# Designing a minibinder against a DUF1249 domain protein: what each substitution does

An exposed tryptophan is the most distinctive residue of this site. It lies on a helix of the target, a DUF1249 domain-containing protein from a Gammaproteobacteria bacterium, and offers a broad aromatic surface beside a groove lined with leucines. The binder is a 90-residue minibinder with four helices. Nothing here has been tested at the bench: the structures and the outcomes alike are computed, so every effect is a prediction.

Target sequence: MLALTQVSRQLAPAMLLGNRPLGLGALIDVYERNYAFLWRLFGHALREPGWHVSHSPVNGELHIEVERRSAFTTVLRMTYLFPEEGDSEAEPDLIVNLYDDARVAEVVHWSQRYGTCCEAPGGFADCWRRNCVLGKWLQFLADSHHGPMQARTAGRPPF

Starting binder sequence: MEYRRIKFSKEEKKVVEEFLEEFKKGKIIDEIEREIEELRKKYGGSLSKELKLLERMYEALKENPTLESAEDFLIALAEVKEMAKEIEEQ

Predicted complex (target, then binder):
Amino acid sequence: MLALTQVSRQLAPAMLLGNRPLGLGALIDVYERNYAFLWRLFGHALREPGWHVSHSPVNGELHIEVERRSAFTTVLRMTYLFPEEGDSEAEPDLIVNLYDDARVAEVVHWSQRYGTCCEAPGGFADCWRRNCVLGKWLQFLADSHHGPMQARTAGRPPF
Amino acid sequence: MEYRRIKFSKEEKKVVEEFLEEFKKGKIIDEIEREIEELRKKYGGSLSKELKLLERMYEALKENPTLESAEDFLIALAEVKEMAKEIEEQ
């Protein structure tokens, strides 16, 4: 029978040499950067549960639904509507968990127009790709000169 | 952006394959969960982010037991144990 400590010992040389940008630290760095970026862009709105909208003078509308899941966990459901687009699909473009005690943000669902299903926890590669895409998405929002987030009290989000 | 995996030798891949076989038989589940719980108890404050990701890789292994998910879990476990060792050496 193969013991877990024996497996760890046999694999340690390969696992510990030259893996810094591709290990847990690198993924955590992406999570921390995205959290800080979200706070920089929309910090006040992220503390207020409910539906928020921001308009870009050169692009479209950002819609965020904020859900306080627990004392330290907030769920963001986000959709971007371009001026010539009709209704979005029946789900948000992405769902992000904010963990305020750890100061990290994590993409838990990413939907594309062609339909993407996220039914199971991902490994390193999937988590890396998904959360790096969030970073690029946030940069697009920053470049779009969005106005302040405005809370909506009537109607429902377009997702 | 492409995630570049650690490249295991032929002999190391065989160790991962044996681990995966034992995991699928259920023989090492209690050992794995005991190890994770012990790490959480000792390092839950200092390595909280790392332990969360280790648990993520374990859930992925349980959901879809493949060579890739086993490698991801074993890599995460080794990194957490190395960080824990560095803490003890301070």
């Amino acid at each position: 029978m193969l013991a877990l400590t024996q497996v760890s010992r046999q694999l340690a040389p390969a696992m510990l040499l030259g893996n810094r940008p591709l290990g847990l630290g690198a993924l955590i760095d992406v999570y921390e950067r995205n959290y800080a970026f979200l706070w920089r862009l929309f910090g006040h709105a992220l503390r207020e549960p409910g539906w928020h909208v921001s308009h870009s003078p050169v692009n479209g509308e950002l819609h965020i639904e904020v859900e306080r899941r627990s004392a330290f966990t907030t769920v963001l459901r986000m959709t971007y509507l371009f001026p010539e687009e009709g209704d979005s699909e029946a789900e948000p473009d992405l769902i992000v968990n904010l963990y305020d005690d750890a100061r990290v943000a994590e993409v838990v669902h990413w939907s594309q127009r062609y339909g993407t299903c996220c039914e199971a926890p991902g490994g390193f590669a999937d988590c890396w790709r998904r959360n790096c895409v969030l970073g690029k998405w946030l940069q697009f929002l920053a470049d779009s000169h969005h106005g302040p987030m405005q809370a909506r009290t009537a109607g429902r989000p377009p997702f | 952006m492409e995630y570049r995996r650690i490249k295991f030798s032929k002999e190391e891949k065989k160790v991962v394959e044996e681990f995966l076989e034992e995991f699928k038989k259920g023989k090492i589940i209690d050992e794995i969960e005991r190890e994770i719980e012990e790490l959480r108890k000792k390092y839950g404050g200092s390595l909280s982010k790392e332990l969360k990701l280790l648990e993520r890789m374990y859930e992925a292994l349980k959901e879809n037991p493949t060579l890739e998910s086993a490698e991801d879990f074993l890599i995460a476990l080794a990194e957490v144990k190395e960080m824990a060792k560095e803490i003890e050496e301070q």

The tryptophan is W128. Around it lie the target's N-terminal helix (L4, V7, L11, M15), a second helix (L24, L27, I28), the strand residues Y99, V104 and E106, and the P121–G123 loop. The binder's N-terminal loop covers W128, its helix 1 lies along the N-terminal helix, and helices 3 and 4 cover the rest. Each step below is compared with the current lead, which at first is the starting design.

## Step 1: E31→M/E79→K

Binder E31, on helix 2, touches target A3 and L4 and hydrogen-bonds to the backbone of L4. Binder E79, on helix 4, does the same at G23 and L24, bonding to the backbone of L24. The E31→M/E79→K variant, set against the current lead, is predicted to be a much weaker binder of the target. The lead stands. The model settles on no reliable placement, so there are no new contacts to read. Both substitutions remove a carboxylate that held target backbone, a plausible cause, but the two aren't separated.

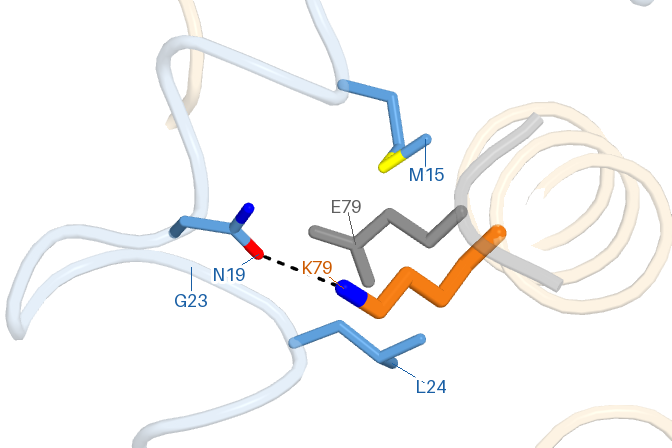
E79→K in close-up, old side chain gray and new one orange, with target residues M15, N19, G23 and L24 in blue. Throughout, dashed lines are the polar contacts of just the one model drawn; the text follows the consensus of the predictions, so the two can differ.

## Step 2: V15→T

V15, on helix 1, sits against target V7, Q10 and L11. Against the current lead, V15→T is predicted to leave the binder unchanged, and it isn't carried forward. T15 keeps all three neighbors and adds a hydrogen bond to Q10. That polar gain perhaps offsets the lost greasy surface.

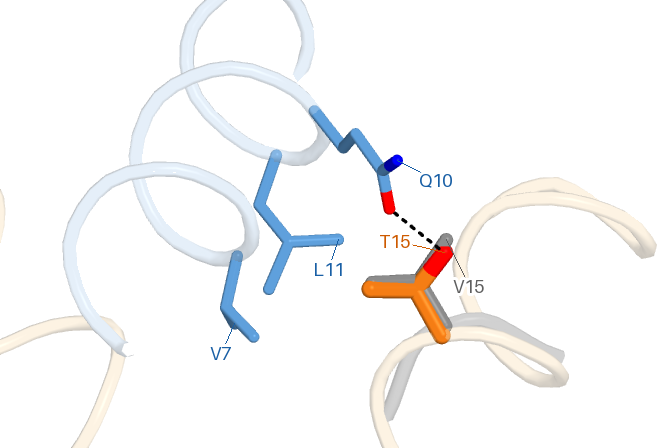
V15→T beside target residues V7, Q10 and L11.

## Step 3: F8→I/I28→Y/E59→L

F8, in the N-terminal loop, touches target A14 and M15. I28, in the loop before helix 2, only grazes L2. E59, on helix 3, rests on P121. It is the F8→I/I28→Y/E59→L variant whose binding is assessed here, and that predicted binding is on par with the current lead's, which stays in place. I8 keeps M15 but loses A14, Y28 reaches A3 and L4 and bonds to the backbone of L2, and L59 stays on P121. Gains and losses may cancel, though the trio can't be untangled.

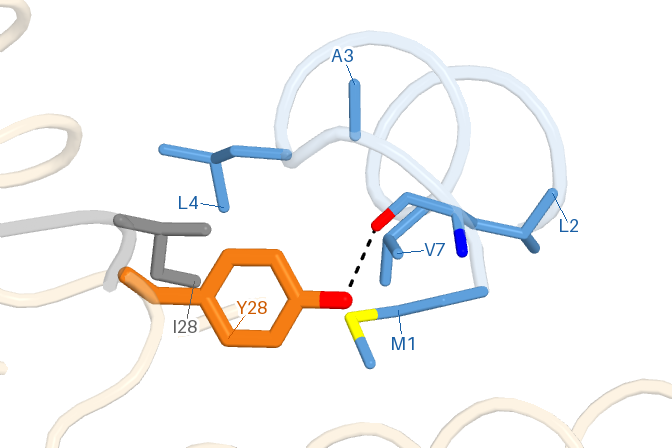
I28→Y beside target residues M1, L2, A3, L4 and V7.

## Step 4: R56→A

R56, on helix 3, forms a salt bridge with target E106 and lies against P121. Per the model, binding after R56→A, relative to the current lead, moves neither up nor down, so R56 remains. A56 has only marginal contact with P121 and G122. The salt bridge is therefore probably worth little overall, perhaps because a surface charge pair pays a cost in shed water.

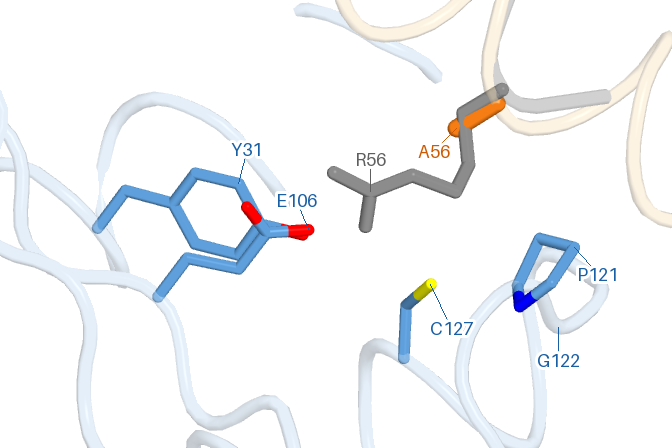
R56→A beside target residues Y31, E106, P121, G122 and C127.

## Step 5: E59→D

E59 on helix 3 is back for a substitution of its own; its one neighbor on the target is P121. The E59→D variant, set against the current lead, is predicted to be an equivalent binder of the target. The lead doesn't change. D59 still touches P121, and nearby binder residue E63 now does too. The charge is kept and the side chain is only slightly shorter, which fits so small an effect.

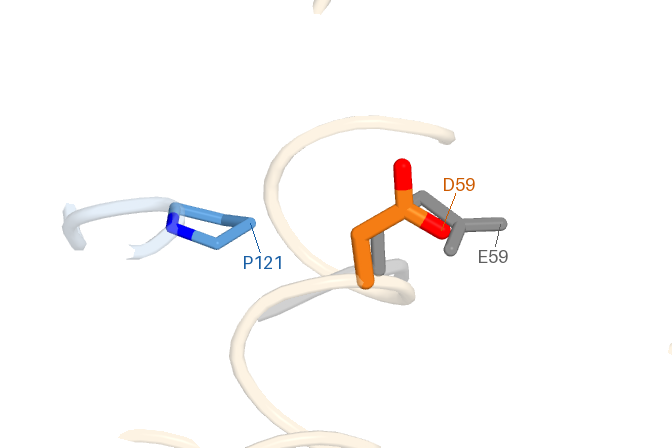
E59→D beside target residue P121.

## Step 6: F19→M

F19, on helix 1, sits on target L4 and V7. Against the current lead, F19→M is predicted to leave the binder unchanged, and F19 is retained. M19 holds V7 but lets go of L4. One flexible hydrophobic side chain seems able to stand in for another here.

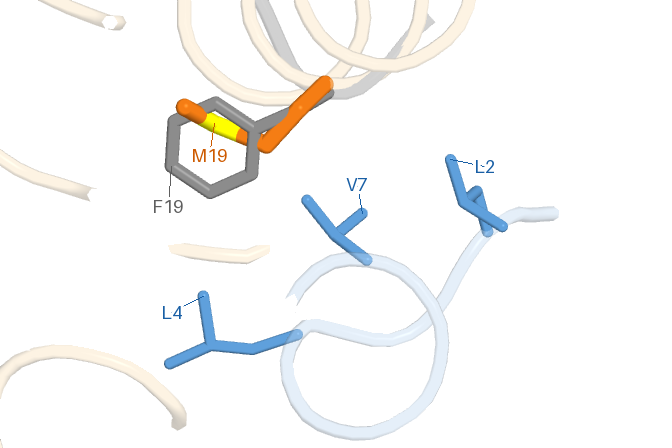
F19→M beside target residues L2, L4 and V7.

## Step 7: E31→I/K49→R/A76→V

E31 holds the L4 backbone, as before. K49, on helix 3, touches target I28, A102 and V104, forms a salt bridge with target E32 and bonds to the backbone of A102. A76, on helix 4, meets L24 and F124. It is the E31→I/K49→R/A76→V variant whose binding is assessed here, and that predicted binding is weaker than the current lead's. None of the three is kept. Again no trustworthy placement emerges. Isoleucine can't replace glutamate's hydrogen bond, which may contribute, but the blame can't be divided.

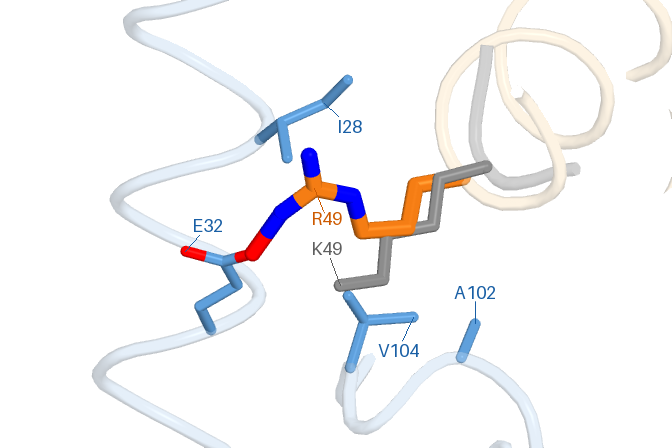
K49→R beside target residues I28, E32, A102 and V104.

## Step 8: M1→D

M1, at the start of the N-terminal loop, lies on target W128. Per the model, binding after M1→D, relative to the current lead, moves upward, and D1 joins the lead. D1 makes only slight contact with W128, so the contacts don't account for the gain.

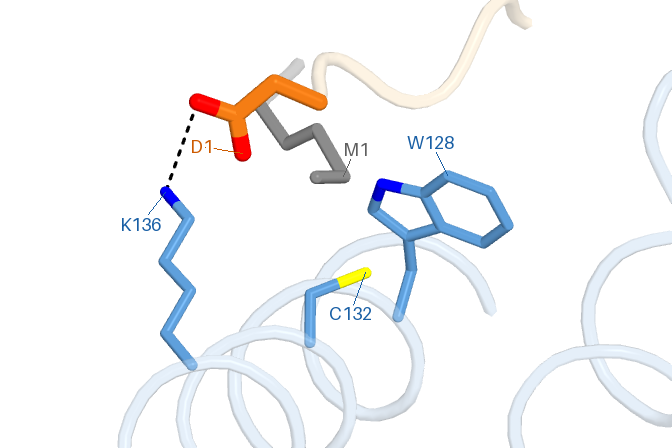
M1→D beside target residues W128, C132 and K136.

## Step 9: L53→F

L53, on helix 3, is buried among target L24, L27, I28 and Y31. The L53→F variant, set against the current lead, is predicted to be a weaker binder of the target, so L53 stays. F53 keeps L24 and L27 and reaches F124, but loses I28 and Y31. Nearby, binder K52 leaves Y99 and M57 leaves F124. The larger ring probably fits this pocket less well than leucine.

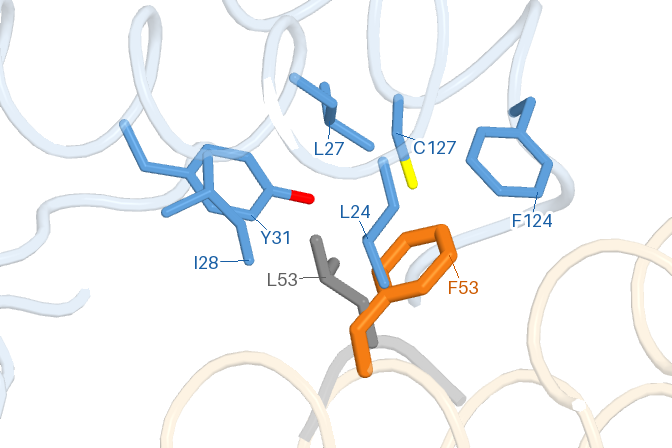
L53→F beside target residues L24, L27, I28, Y31, F124 and C127.

## Step 10: Y3→F/R4→P/I28→M

Y3, in the N-terminal loop, touches target L22, F124, A125 and W128 and bonds to the backbone of L22. Its neighbor R4 scarcely meets L22, and I28 now rests on L4. Against the current lead, Y3→F/R4→P/I28→M is predicted to leave the binder a better one, and all three substitutions are carried forward. F3 gives up the hydrogen bond but stays on F124 and W128 and adds G23. P4 has slight contact with L22 and W128, and M28 reaches L2 and A3. Phenylalanine suits an aromatic neighborhood, yet the gain belongs to the group.

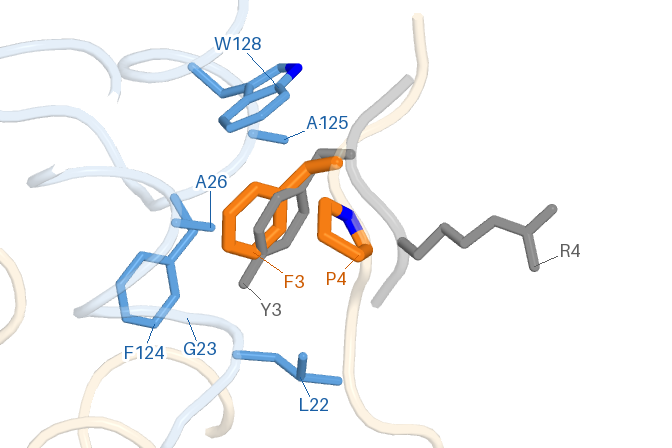
Y3→F and R4→P beside target residues L22, G23, A26, F124, A125 and W128.

## Step 11: E79→L

E79 now bonds to the backbone of both G23 and L24. It is the E79→L variant whose binding is assessed here, and that predicted binding is weaker than the current lead's. E79 is kept. L79 still touches L24, but both hydrogen bonds are gone. With only this residue changed, the loss points to the carboxylate.

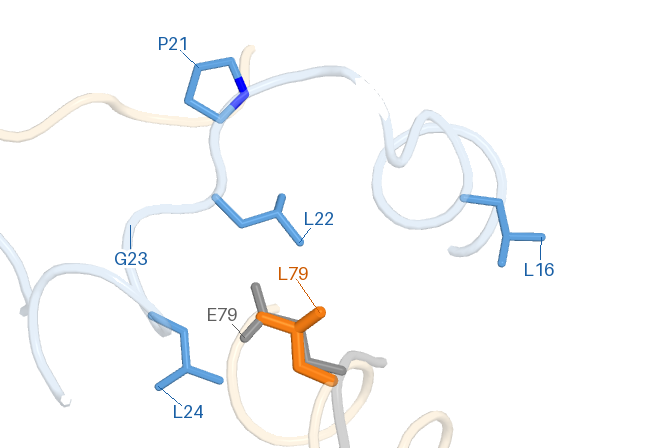
E79→L beside target residues L16, P21, L22, G23 and L24.

## Step 12: I32→M

I32, on helix 2, sits on target L4. Per the model, binding after I32→M, relative to the current lead, moves neither up nor down, and I32 remains. M32 keeps L4, while binder I6 gains A14 and F8 loses L11. The swap is between hydrophobic side chains of similar size, so a flat result is reasonable.

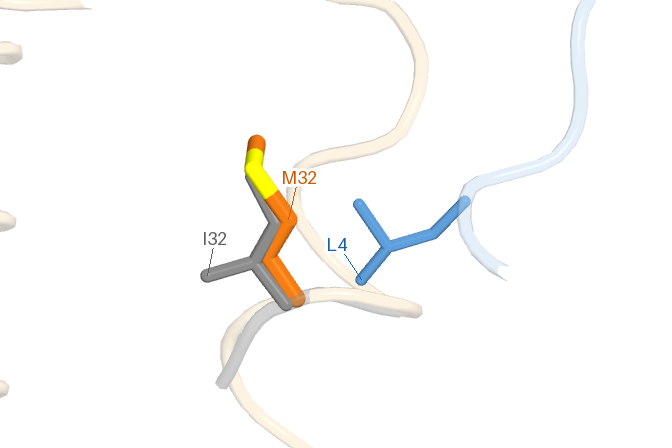
I32→M beside target residue L4.

## Step 13: K49→H/E68→I/A76→M

K49 still has its salt bridge with E32 and its hold on A102. E68, on helix 4, is barely in reach of A125, and A76 touches L24. The K49→H/E68→I/A76→M variant, set against the current lead, is predicted to be a much weaker binder of the target. The lead is unchanged. The binder shifts on the surface: H49 keeps E32 and A102 only, I68 lands on V108 and C118, and F3 leaves G23 and F124. Added bulk at 68 and 76 may push the helix off its seat, though no single substitution can be singled out.

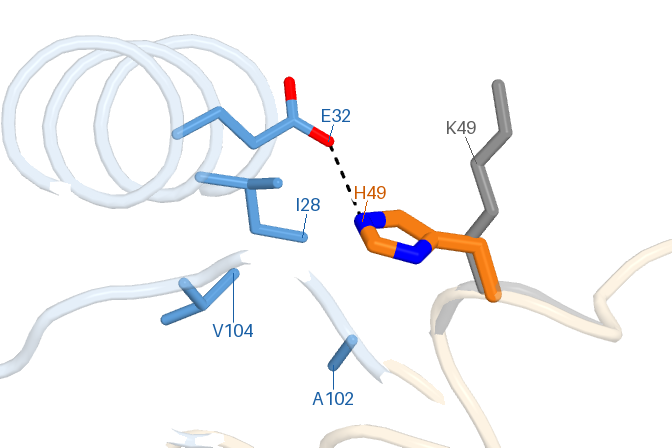
K49→H, with the old binder laid onto the new pose, beside target residues I28, E32, A102 and V104.

## Step 14: R56→Q

R56 now pairs with E106 and hydrogen-bonds to Y99. Against the current lead, R56→Q is predicted to leave the binder a better one, and Q56 enters the lead. Q56 touches P121 and bonds to its backbone, even as K49 and E79 each lose a backbone hydrogen bond. A neutral, polar side chain probably suits this loop better than a charged one.

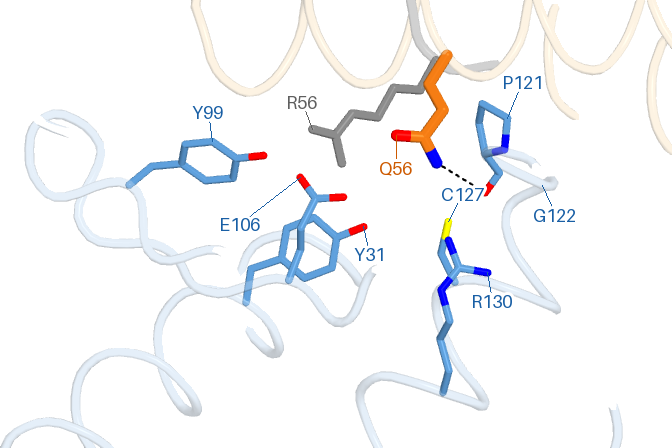
R56→Q beside target residues Y31, Y99, E106, P121, G122, C127 and R130.

## Step 15: K49→I/A78→I

K49 touches I28 and A102 and pairs with E32. A78, on helix 4, touches M15. It is the K49→I/A78→I variant whose binding is assessed here, and that predicted binding is stronger than the current lead's. Both isoleucines are adopted. I49 sits on Y99 and V104, while I78 covers S8, L11, A12 and M15. More hydrophobic contact is the likely reason, with the shares unknown.

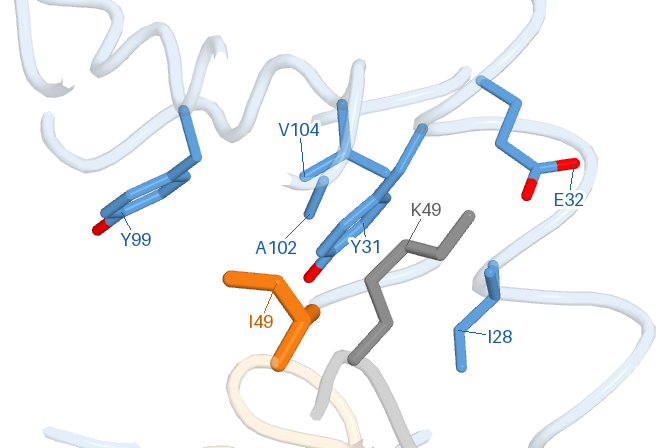
K49→I beside target residues I28, Y31, E32, Y99, A102 and V104.

## Step 16: F19→Y

F19 now touches only V7. Per the model, binding after F19→Y, relative to the current lead, moves neither up nor down, so phenylalanine stays. Y19 touches L4 and V7, but M28 loses A3 and L4, and P4 loses a backbone hydrogen bond with G23. These changes may balance.

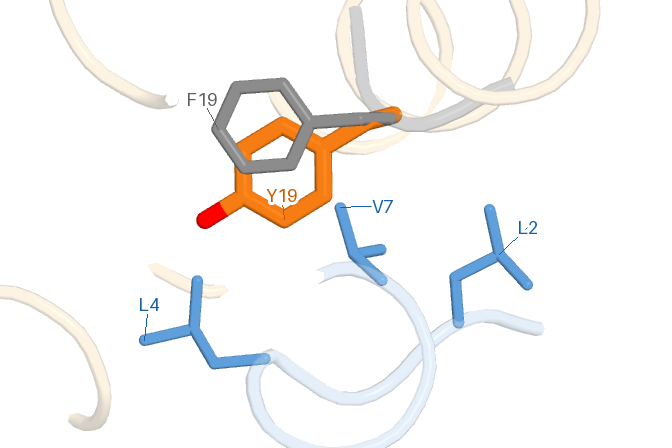
F19→Y beside target residues L2, L4 and V7.

## Step 17: I32→F

I32 still rests on L4. The I32→F variant, set against the current lead, is predicted to be an equivalent binder of the target, and the lead keeps I32. F32 holds L4, while F19 loses V7 and M28 loses L4. The ring's extra size seems to bring no net benefit.

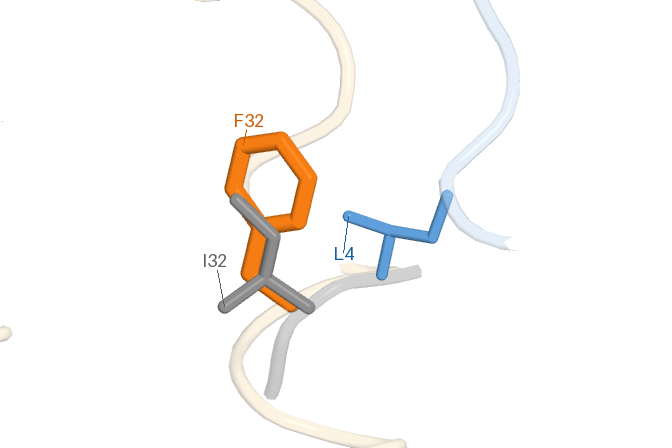
I32→F beside target residue L4.

## Step 18: D1→L/A76→F/I78→Q

D1 bonds through its own backbone to W128, A76 grazes L24 and F124, and I78 covers S8, L11, A12 and M15. Against the current lead, D1→L/A76→F/I78→Q is predicted to leave the binder a much poorer one, and all three are dropped. The binder sits differently: L1 lands on R33 and F37, F76 on V133 and K136, and Q78 keeps only M15. Polar glutamine suits that greasy patch poorly, but the bulk at 76 may matter as much.

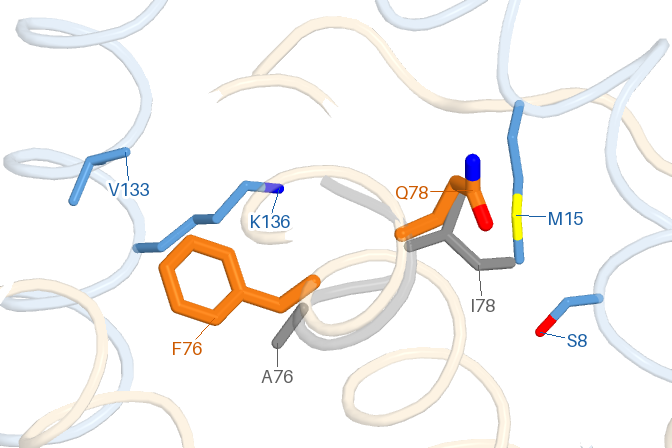
I78→Q and A76→F, with the old binder laid onto the new pose, beside target residues S8, M15, V133 and K136.

## The best design

The best design is the lead from step 15, carrying M1→D, Y3→F, R4→P, I28→M, K49→I, R56→Q and A78→I. It is predicted to bind much more strongly than the starting design.

Final binder sequence: DEFPRIKFSKEEKKVVEEFLEEFKKGKMIDEIEREIEELRKKYGGSLSIELKLLEQMYEALKENPTLESAEDFLIALIEVKEMAKEIEEQ

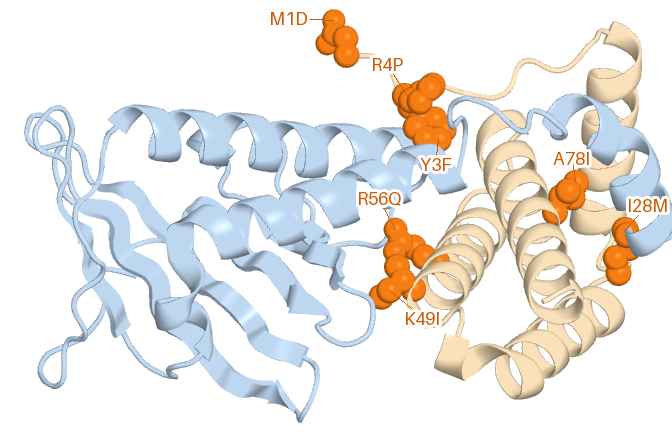
The whole final complex, target pale blue and binder pale orange, with the side chains that differ from the start as orange spheres.

## What this target wants from a binder

The predictions favor a hydrophobic face with a few well-placed polar contacts. Leucine at 53 fills the pocket formed by L24, L27, I28 and Y31, and phenylalanine there is predicted to be worse. Isoleucines at 49 and 78 cover Y99 and V104 on one side and the L11–M15 stretch on the other, though they were only tested together. Phenylalanine at 3 lies against F124 and W128, its benefit shared with P4 and M28.

Glutamate at 79 is the clearest polar requirement, because it holds the backbone around L24 and leucine alone costs predicted binding. Glutamate at 31 probably plays a similar part at L4, but its replacements were always tested in company. Position 56 favors glutamine by the P121–G122 loop, with arginine and alanine level behind it. Aspartate at 1 is favored over methionine for reasons the contacts don't show.

Positions 15, 19 and 32 tolerate the conservative swaps tried, so they offer little to gain. What to avoid is losing the carboxylate at 79 and, more tentatively, enlarging A76: valine, methionine and phenylalanine each appeared there only in combinations predicted to bind worse.